# Changing a minibinder against Rothia precorrin-2 dehydrogenase

The target is precorrin-2 dehydrogenase from Rothia, and the sequence shown may be a single domain of it.

Target sequence: MLPFALHCENRPVLVVGGGQVATRRCQVLVEAGALVTVVAPELSHGLLELAQAGKLTWVHRGFSTEDVDAAWLVFALTDSATVQAEVAEVCEAKKTWCSVGGQPALSSFWSMAHTEHEGVTVAVSAGGRPRLAKRLKEKASEWLRGELGS

Starting minibinder, 85 residues: GAEELLERLQREFSKLGISAGPYYIKQKLASEGISEDEIAEILEDMLEHPEKYPGFGFTPEERKANPEYAAAIRRLLEELRRKRQ

Predicted starting complex, target first:
Amino acid sequence: MLPFALHCENRPVLVVGGGQVATRRCQVLVEAGALVTVVAPELSHGLLELAQAGKLTWVHRGFSTEDVDAAWLVFALTDSATVQAEVAEVCEAKKTWCSVGGQPALSSFWSMAHTEHEGVTVAVSAGGRPRLAKRLKEKASEWLRGELGS
Amino acid sequence: GAEELLERLQREFSKLGISAGPYYIKQKLASEGISEDEIAEILEDMLEHPEKYPGFGFTPEERKANPEYAAAIRRLLEELRRKRQ
């Protein structure tokens, strides 16, 4: 596992799915300045609000293989195992980094537990142990605030 | 020229089911070879005359009623102007 910090400003990112998990992911991506496109037949209320506010683009349908072509990163965040596997397979064929929600084995990258204070980021990857990653991230947050004087 | 392109893009967005944010519109215009100065003029026109742009997804009335969409256009305009310095 190699850790990276990505500059997402003005980079196209694809999110497949319109539910609550997709909503939370899109909020983070929009805040990071990514150009988010959500592909889903329907959106949660939170995602619809983001689209209506012009903060992301909504494509009113299911996933199509061509949707990957412009994206730097892809997040598959549907409740359909068939769609999740299809997105992962297409991304592999097109050499595009893909995170598949709830399926780390299908994902070519993982998000990491992280904390930020005064422009410093500390991120933790604990090899698929989410409780350990959360605990270490919380310790890192306390440590980081102490080092930077809050 | 640019009016014909904008009409074509709006028809395309409607056909493909795209409800576009301002940044998506900017990227699409840039991919068609439109300069950042012309893109800024188009975005300003969208703020002043939203009724001229019915095909970018949400209706002109929906965009006009949503101050956050207008704010998104203004933020993008600020970014385009900073790059021109």

The site centres on a stretch of the target that runs from a helix (Ala51 to Ala53) through a loop (Gly54 to Leu56) into a strand (Thr57 to His60), with Leu35 on another strand nearby. All structures and binding effects described here are computed predictions, not measurements.

Each variant is made from, and compared with, the template: the best design up to that point.

## Tyr69→Thr

Is Tyr69→Thr expected to enhance or reduce affinity?

Result: It is expected to reduce it greatly. In the template, Tyr69 of binder helix 6 lies against target Ala53 and Gly54 and shares a backbone hydrogen bond with Ala53. The variant cannot be placed reliably on the target. Threonine is probably too short to cover this patch, and its branched side chain suits helices poorly.

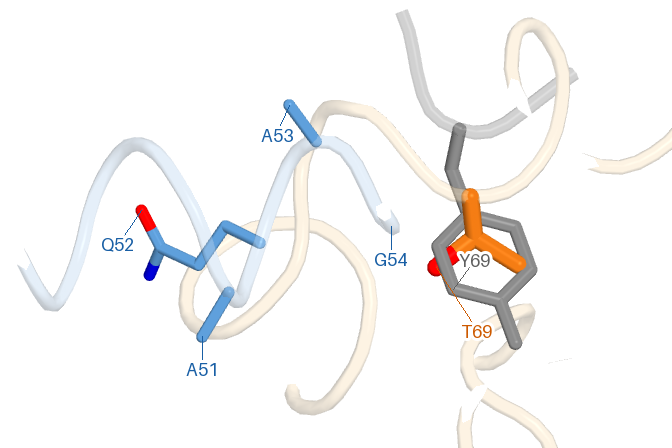
Tyr69→Thr overlaid on the template's pose, with the old side chain gray, the new one orange and target Ala51 to Gly54 blue. Throughout, dashed lines are the polar contacts of just the one model drawn; some don't hold up in repeat predictions, and the text doesn't count them.

## Ala20→Leu

Is the Ala20→Leu variant worth pursuing for binding?

Result: No, it is predicted to bind far worse. Ala20, on the binder's strand, only grazes target Thr57, and with leucine no dependable binding arrangement emerges. A light contact need not mean spare room: the larger side chain may push the paired strands apart.

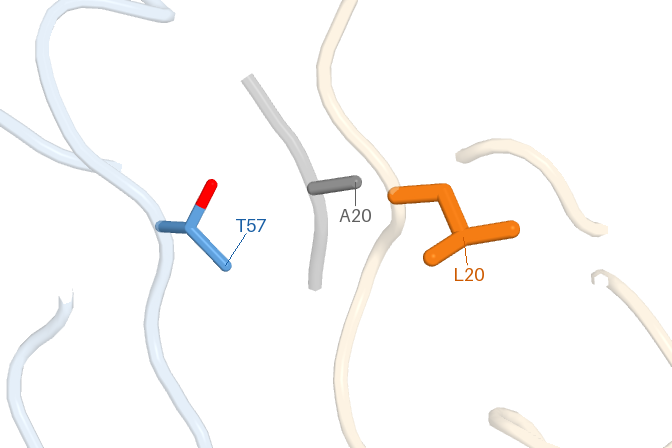
Ala20→Leu overlaid on the template's pose, beside target Thr57.

## Ala20→Asn

Is Ala20→Asn expected to increase affinity for the target?

Result: No; a large decrease is expected. Alanine's slight contact with target Thr57 again gives way to an uncertain placement. Since polar asparagine and nonpolar leucine fare alike, size is the likelier problem.

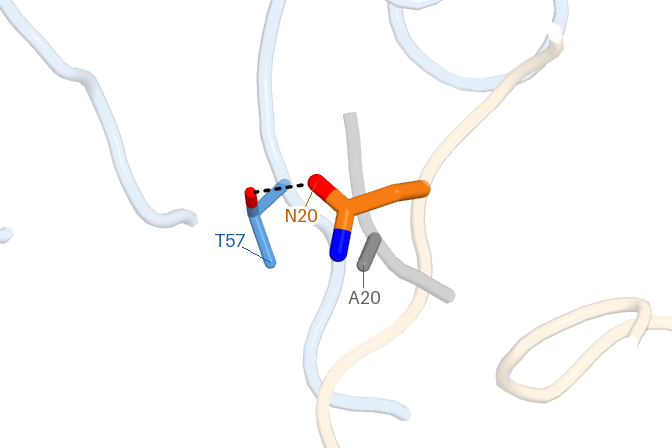
Ala20→Asn beside target Thr57.

## Ser19→Asn + Gln27→Ile

How does Ser19→Asn + Gln27→Ile change binding?

Result: It severely erodes predicted binding. On the binder's strand, Ser19 pairs its backbone with target Trp58 and hydrogen-bonds to His60, while Gln27 in helix 2 rests on target Leu35. The variant has no reliable fit. Asparagine may misalign the His60 bond, or isoleucine may sit badly against Leu35, but the two effects cannot be separated.

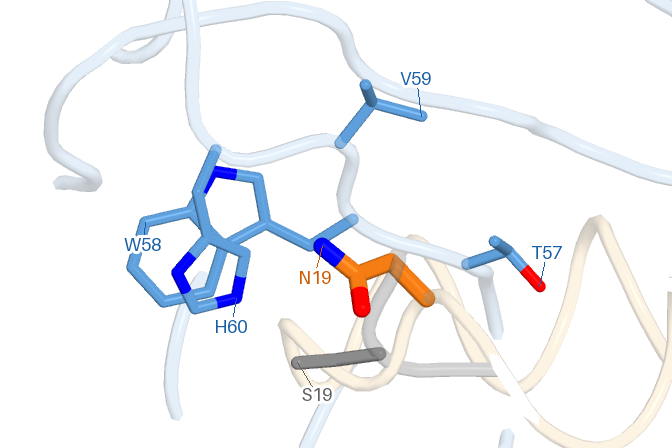
Ser19→Asn overlaid on the template's pose, with target Thr57 to His60.

## Gly21→Ala

Does binding rise after Gly21→Ala?

Result: No, it is predicted to fall steeply. Gly21 links the binder's strand to helix 2, and its backbone hydrogen-bonds to target Thr57. With alanine, the binder's position becomes uncertain. This turn may need a backbone shape that favors glycine, or lack space for even a methyl group.

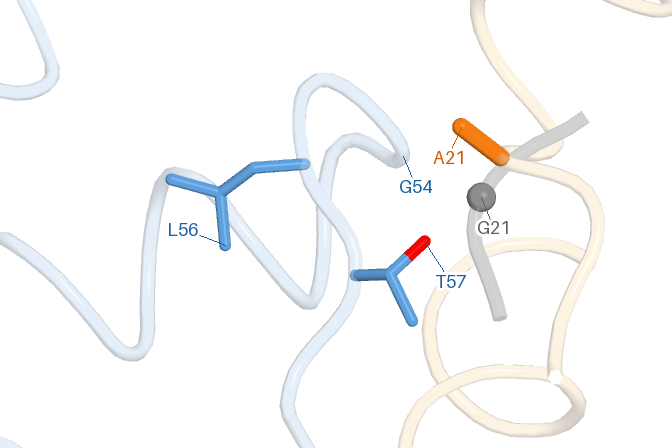
Gly21→Ala with target Gly54, Leu56 and Thr57.

## Pro22→Gln

Should Pro22→Gln enhance affinity or reduce it?

Result: A large reduction is expected. Pro22, at the start of binder helix 2, sits against target Gly54, and the glutamine variant finds no convincing fit. Glycine leaves the target's backbone exposed, a surface that plausibly suits a compact, rigid ring better than a flexible polar chain.

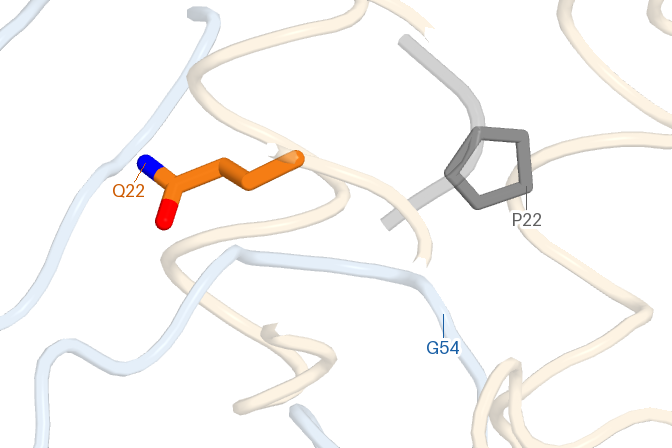
Pro22→Gln overlaid on the template's pose, beside target Gly54.

## Leu16→Glu

Is Leu16→Glu worth pursuing for binding?

Result: Yes, it is predicted to bind far better, and this variant becomes the template. Position 16 in binder helix 1 only brushes target Val59 and Arg61, both before and after, so the contacts do not explain the gain. Glutamate's negative charge may be drawn to Arg61, although no salt bridge is seen.

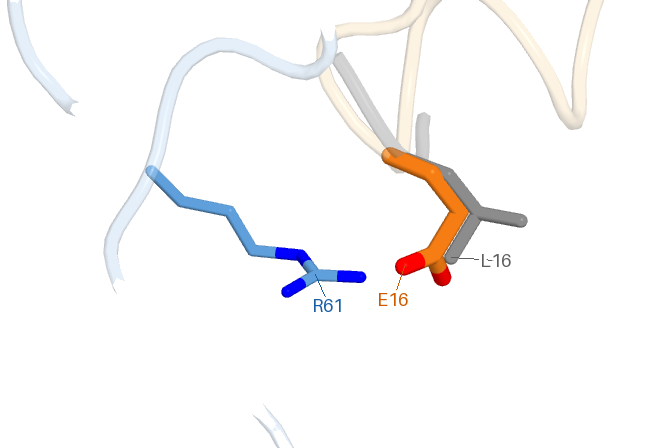
Leu16→Glu beside target Arg61.

## Gly17→Lys

Is Gly17→Lys expected to increase affinity?

Result: No; essentially no change is expected. This binder loop position keeps its backbone hydrogen bond to target His60, and lysine also leans against that residue. The added contact brings no evident benefit, so the template keeps glycine.

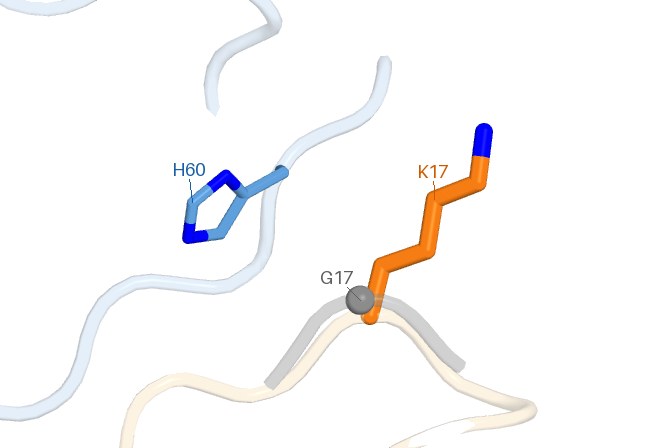
Gly17→Lys beside target His60.

## Tyr69→Asn

What does Tyr69→Asn do to binding?

Result: It sharply erodes predicted binding. The template's tyrosine covers target Ala53 and Gly54, whereas the asparagine variant cannot be positioned with confidence. As with threonine, a small polar side chain seems unable to replace the broad aromatic face.

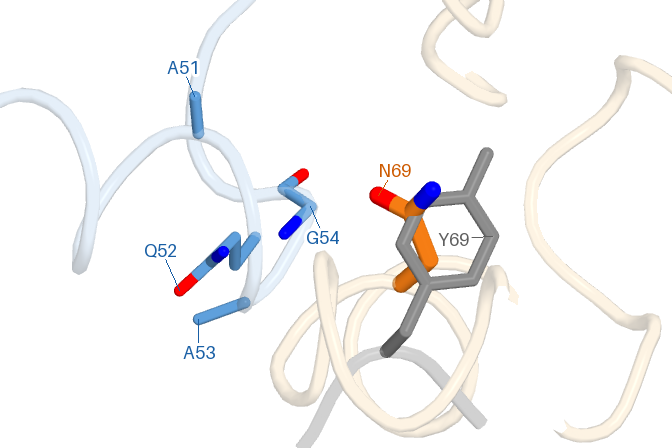
Tyr69→Asn overlaid on the template's pose, with target Ala51 to Gly54.

## Ser31→Gly + Tyr69→Asn

Does binding rise with Ser31→Gly + Tyr69→Asn?

Result: No, computed binding falls a long way, leaving no trustworthy placement. Ser31 in binder helix 2 has no lasting target contact. Losing the ring over target Ala53 and Gly54 is probably explanation enough, since Tyr69→Asn causes a large drop by itself.

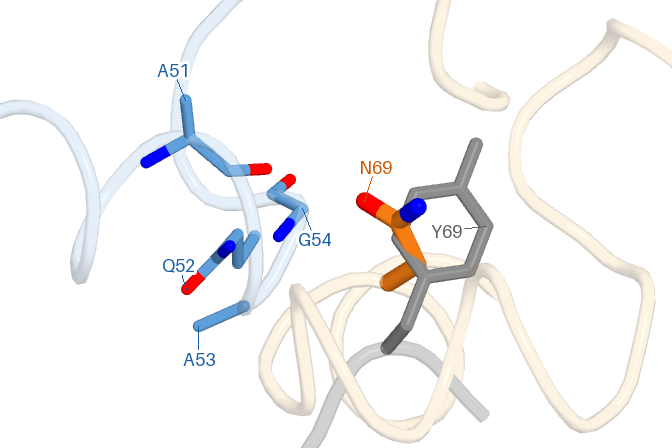
Tyr69→Asn from this pair, overlaid on the template's pose near target Ala51 to Gly54.

## Gly17→Ser + Glu38→Arg

Is Gly17→Ser + Glu38→Arg expected to enhance or reduce affinity?

Result: It is expected to reduce it. Serine keeps the backbone bond to target His60 and adds contact with it, much as lysine does. Position 38 in binder helix 3 makes no steady target contact with either charge. The contacts do not account for the loss, and neither change can be singled out.

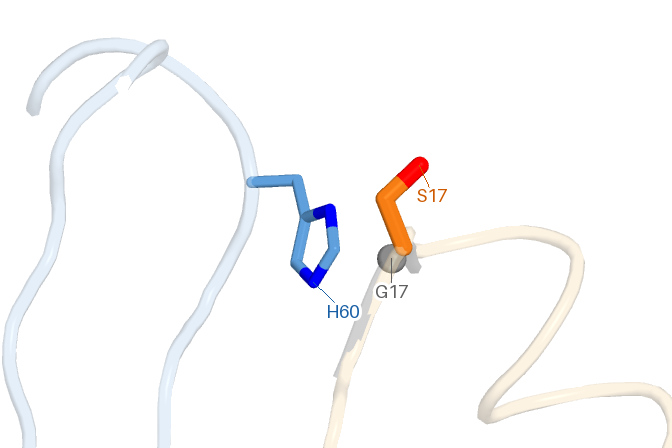
Gly17→Ser beside target His60.

## Gly17→Lys + Ala40→Ile

Is Gly17→Lys + Ala40→Ile worth pursuing?

Result: Not for binding, which is predicted to stay about the same. Lysine again adds contact with target His60 while preserving the backbone bond, and neither residue at position 40, in binder helix 3, engages the target. The pair is not carried forward.

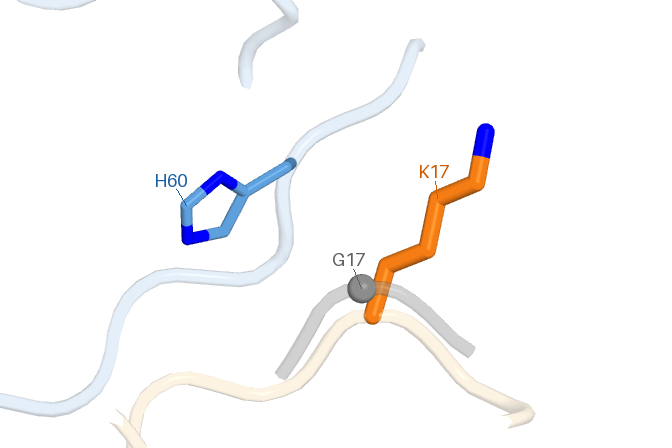
Gly17→Lys from this pair, beside target His60.

## Lys26→Arg

Is Lys26→Arg expected to raise the binder's affinity?

Result: No; it is expected to stay level, and the template is unchanged. The swap preserves a positive charge in binder helix 2, where neither side chain holds a contact with the target.

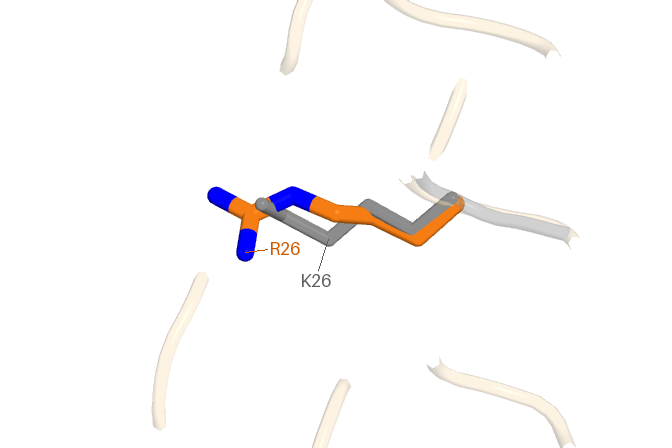
Lys26→Arg, with no target residue near enough to draw.

## Tyr23→Ala

How does Tyr23→Ala change binding?

Result: It boosts predicted binding and joins Glu16 in the template. Tyr23 in binder helix 2 presses against target Leu35, which alanine scarcely reaches. Reduced contact does not itself explain a gain, but removing the bulky ring may let the helix settle better, and alanine favors helical structure.

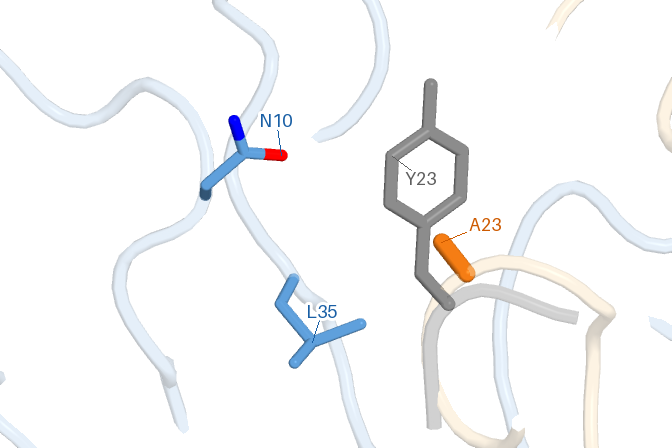
Tyr23→Ala with target Asn10 and Leu35.

## Ile18→Phe + Glu68→Tyr

Does binding rise after Ile18→Phe + Glu68→Tyr?

Result: No, it is predicted to fall heavily. Ile18 on the binder's strand meets target Val59, while Glu68 in helix 6 touches target Ala53 and forms a salt bridge with Lys55. The variant's placement is unreliable. Tyrosine cannot supply that charge pair, and phenylalanine may crowd the strand; either or both could be responsible.

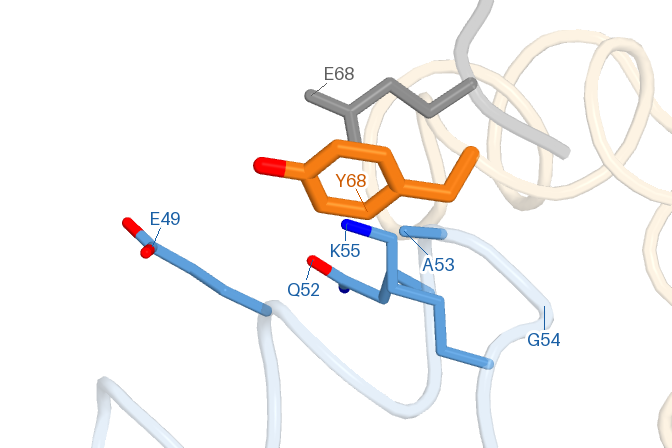
Glu68→Tyr overlaid on the template's pose, with target Glu49 and Gln52 to Lys55.

## Pro22→Tyr

Would Pro22→Tyr enhance or reduce affinity?

Result: It is expected to reduce it greatly. Proline's fit against target Gly54 is replaced by no well-defined arrangement. An aromatic ring serves no better than glutamine, suggesting that proline's compact shape or constrained backbone is what matters.

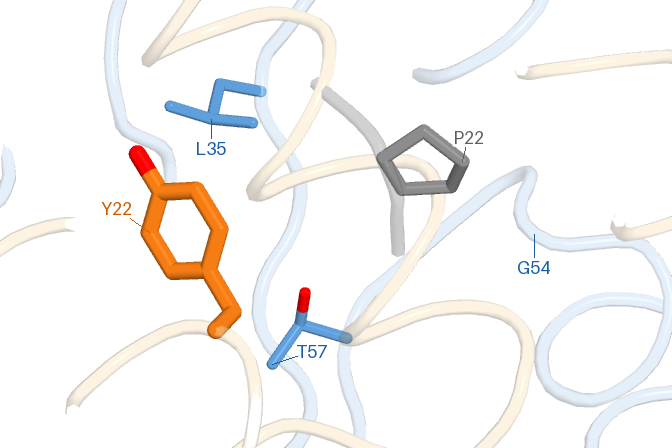
Pro22→Tyr overlaid on the template's pose, with target Leu35, Gly54 and Thr57.

## Tyr24→Ala + Tyr69→Val

Is Tyr24→Ala + Tyr69→Val worth pursuing for binding?

Result: No, modelled binding is far worse, with no dependable fit. The binder loses two rings: Tyr24 of helix 2, against target Thr57, and Tyr69, over target Ala53 and Gly54. The drop matches the other small replacements at position 69, so it does not establish how much Tyr24 matters.

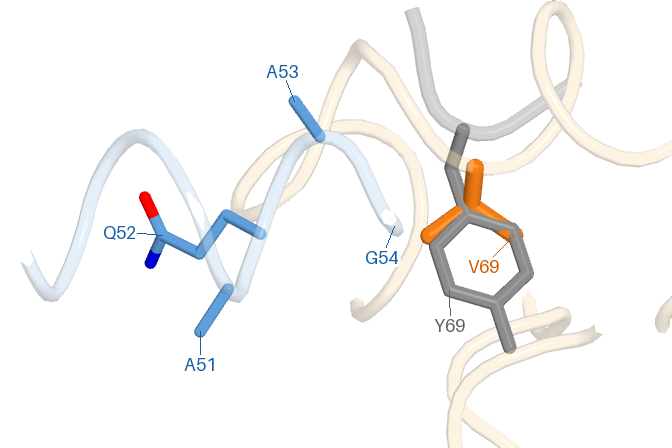
Tyr69→Val overlaid on the template's pose, with target Ala51 to Gly54.

## Gly17→Lys + Pro54→Ala

Is Gly17→Lys + Pro54→Ala expected to increase affinity?

Result: Yes, an increase is expected, and both changes enter the template. Lysine retains the backbone bond and adds its contact with target His60. Binder position 54, in helix 4, has no consistent target contact before or after. Lysine's earlier neutral showing hints that alanine helps, perhaps through the binder's fold. However, Pro54→Ala is untested alone and the template has since gained Ala23, so the credit stays with the pair.

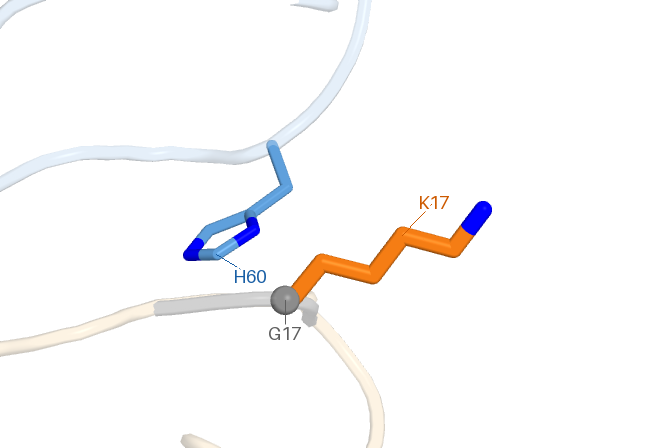
Gly17→Lys next to target His60.

## Tyr24→Phe

What does Tyr24→Phe do to binding?

Result: It leaves predicted binding about as it is, and the template keeps tyrosine. Both rings lie against target Thr57, which suggests that the hydroxyl contributes little.

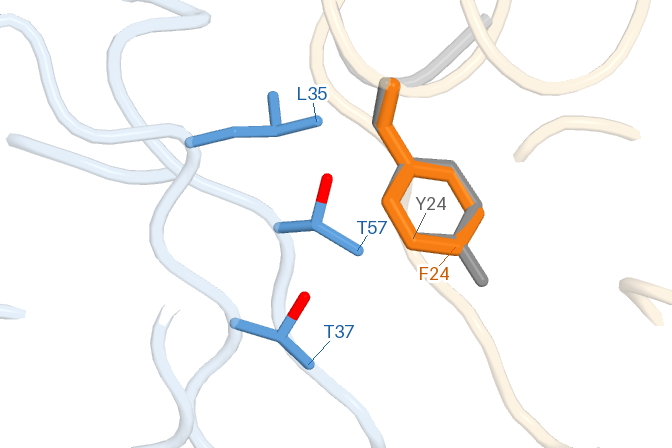
Tyr24→Phe with target Leu35, Thr37 and Thr57.

## Which design comes out best?

The best design carries Leu16→Glu + Gly17→Lys + Tyr23→Ala + Pro54→Ala. It is predicted to bind far better than the starting design, and its interface is modelled with confidence.

Final sequence: GAEELLERLQREFSKEKISAGPAYIKQKLASEGISEDEIAEILEDMLEHPEKYAGFGFTPEERKANPEYAAAIRRLLEELRRKRQ

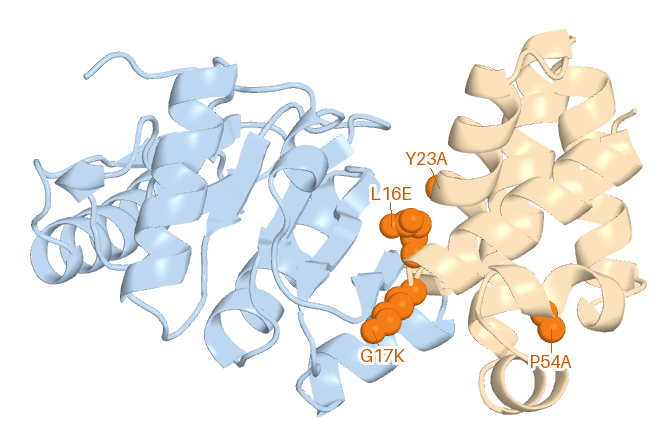
The whole final complex, with the target pale blue, the binder pale orange and side chains that differ from the start as orange spheres.

## What does this target want from a binder?

The predictions favor a binder that follows the target's strand through backbone hydrogen bonds: Lys17 to target His60, Ser19 to Trp58 and Gly21 to Thr57. They favor small residues along this stretch, particularly Ala20 and Gly21, followed by Pro22 against target Gly54. At the end of the target's helix they favor the broad ring of binder Tyr69, and binder position 24 accepts either tyrosine or phenylalanine against target Thr57.

Binder Ser19 also bonds to target His60, Gln27 meets target Leu35, and acidic Glu68 pairs with target Lys55. Keeping them is prudent, though the evidence comes only from paired changes. Binder Phe58 and Asn66 add untested contacts around target Gln52.

The predicted gains lie around this core: glutamate at binder position 16 near target Arg61, alanine at 23 near target Leu35, and binder Lys17 together with Ala54. The predictions argue against enlarging Ala20 or Gly21, replacing Pro22 or shrinking Tyr69, and against assuming that more contact means tighter binding.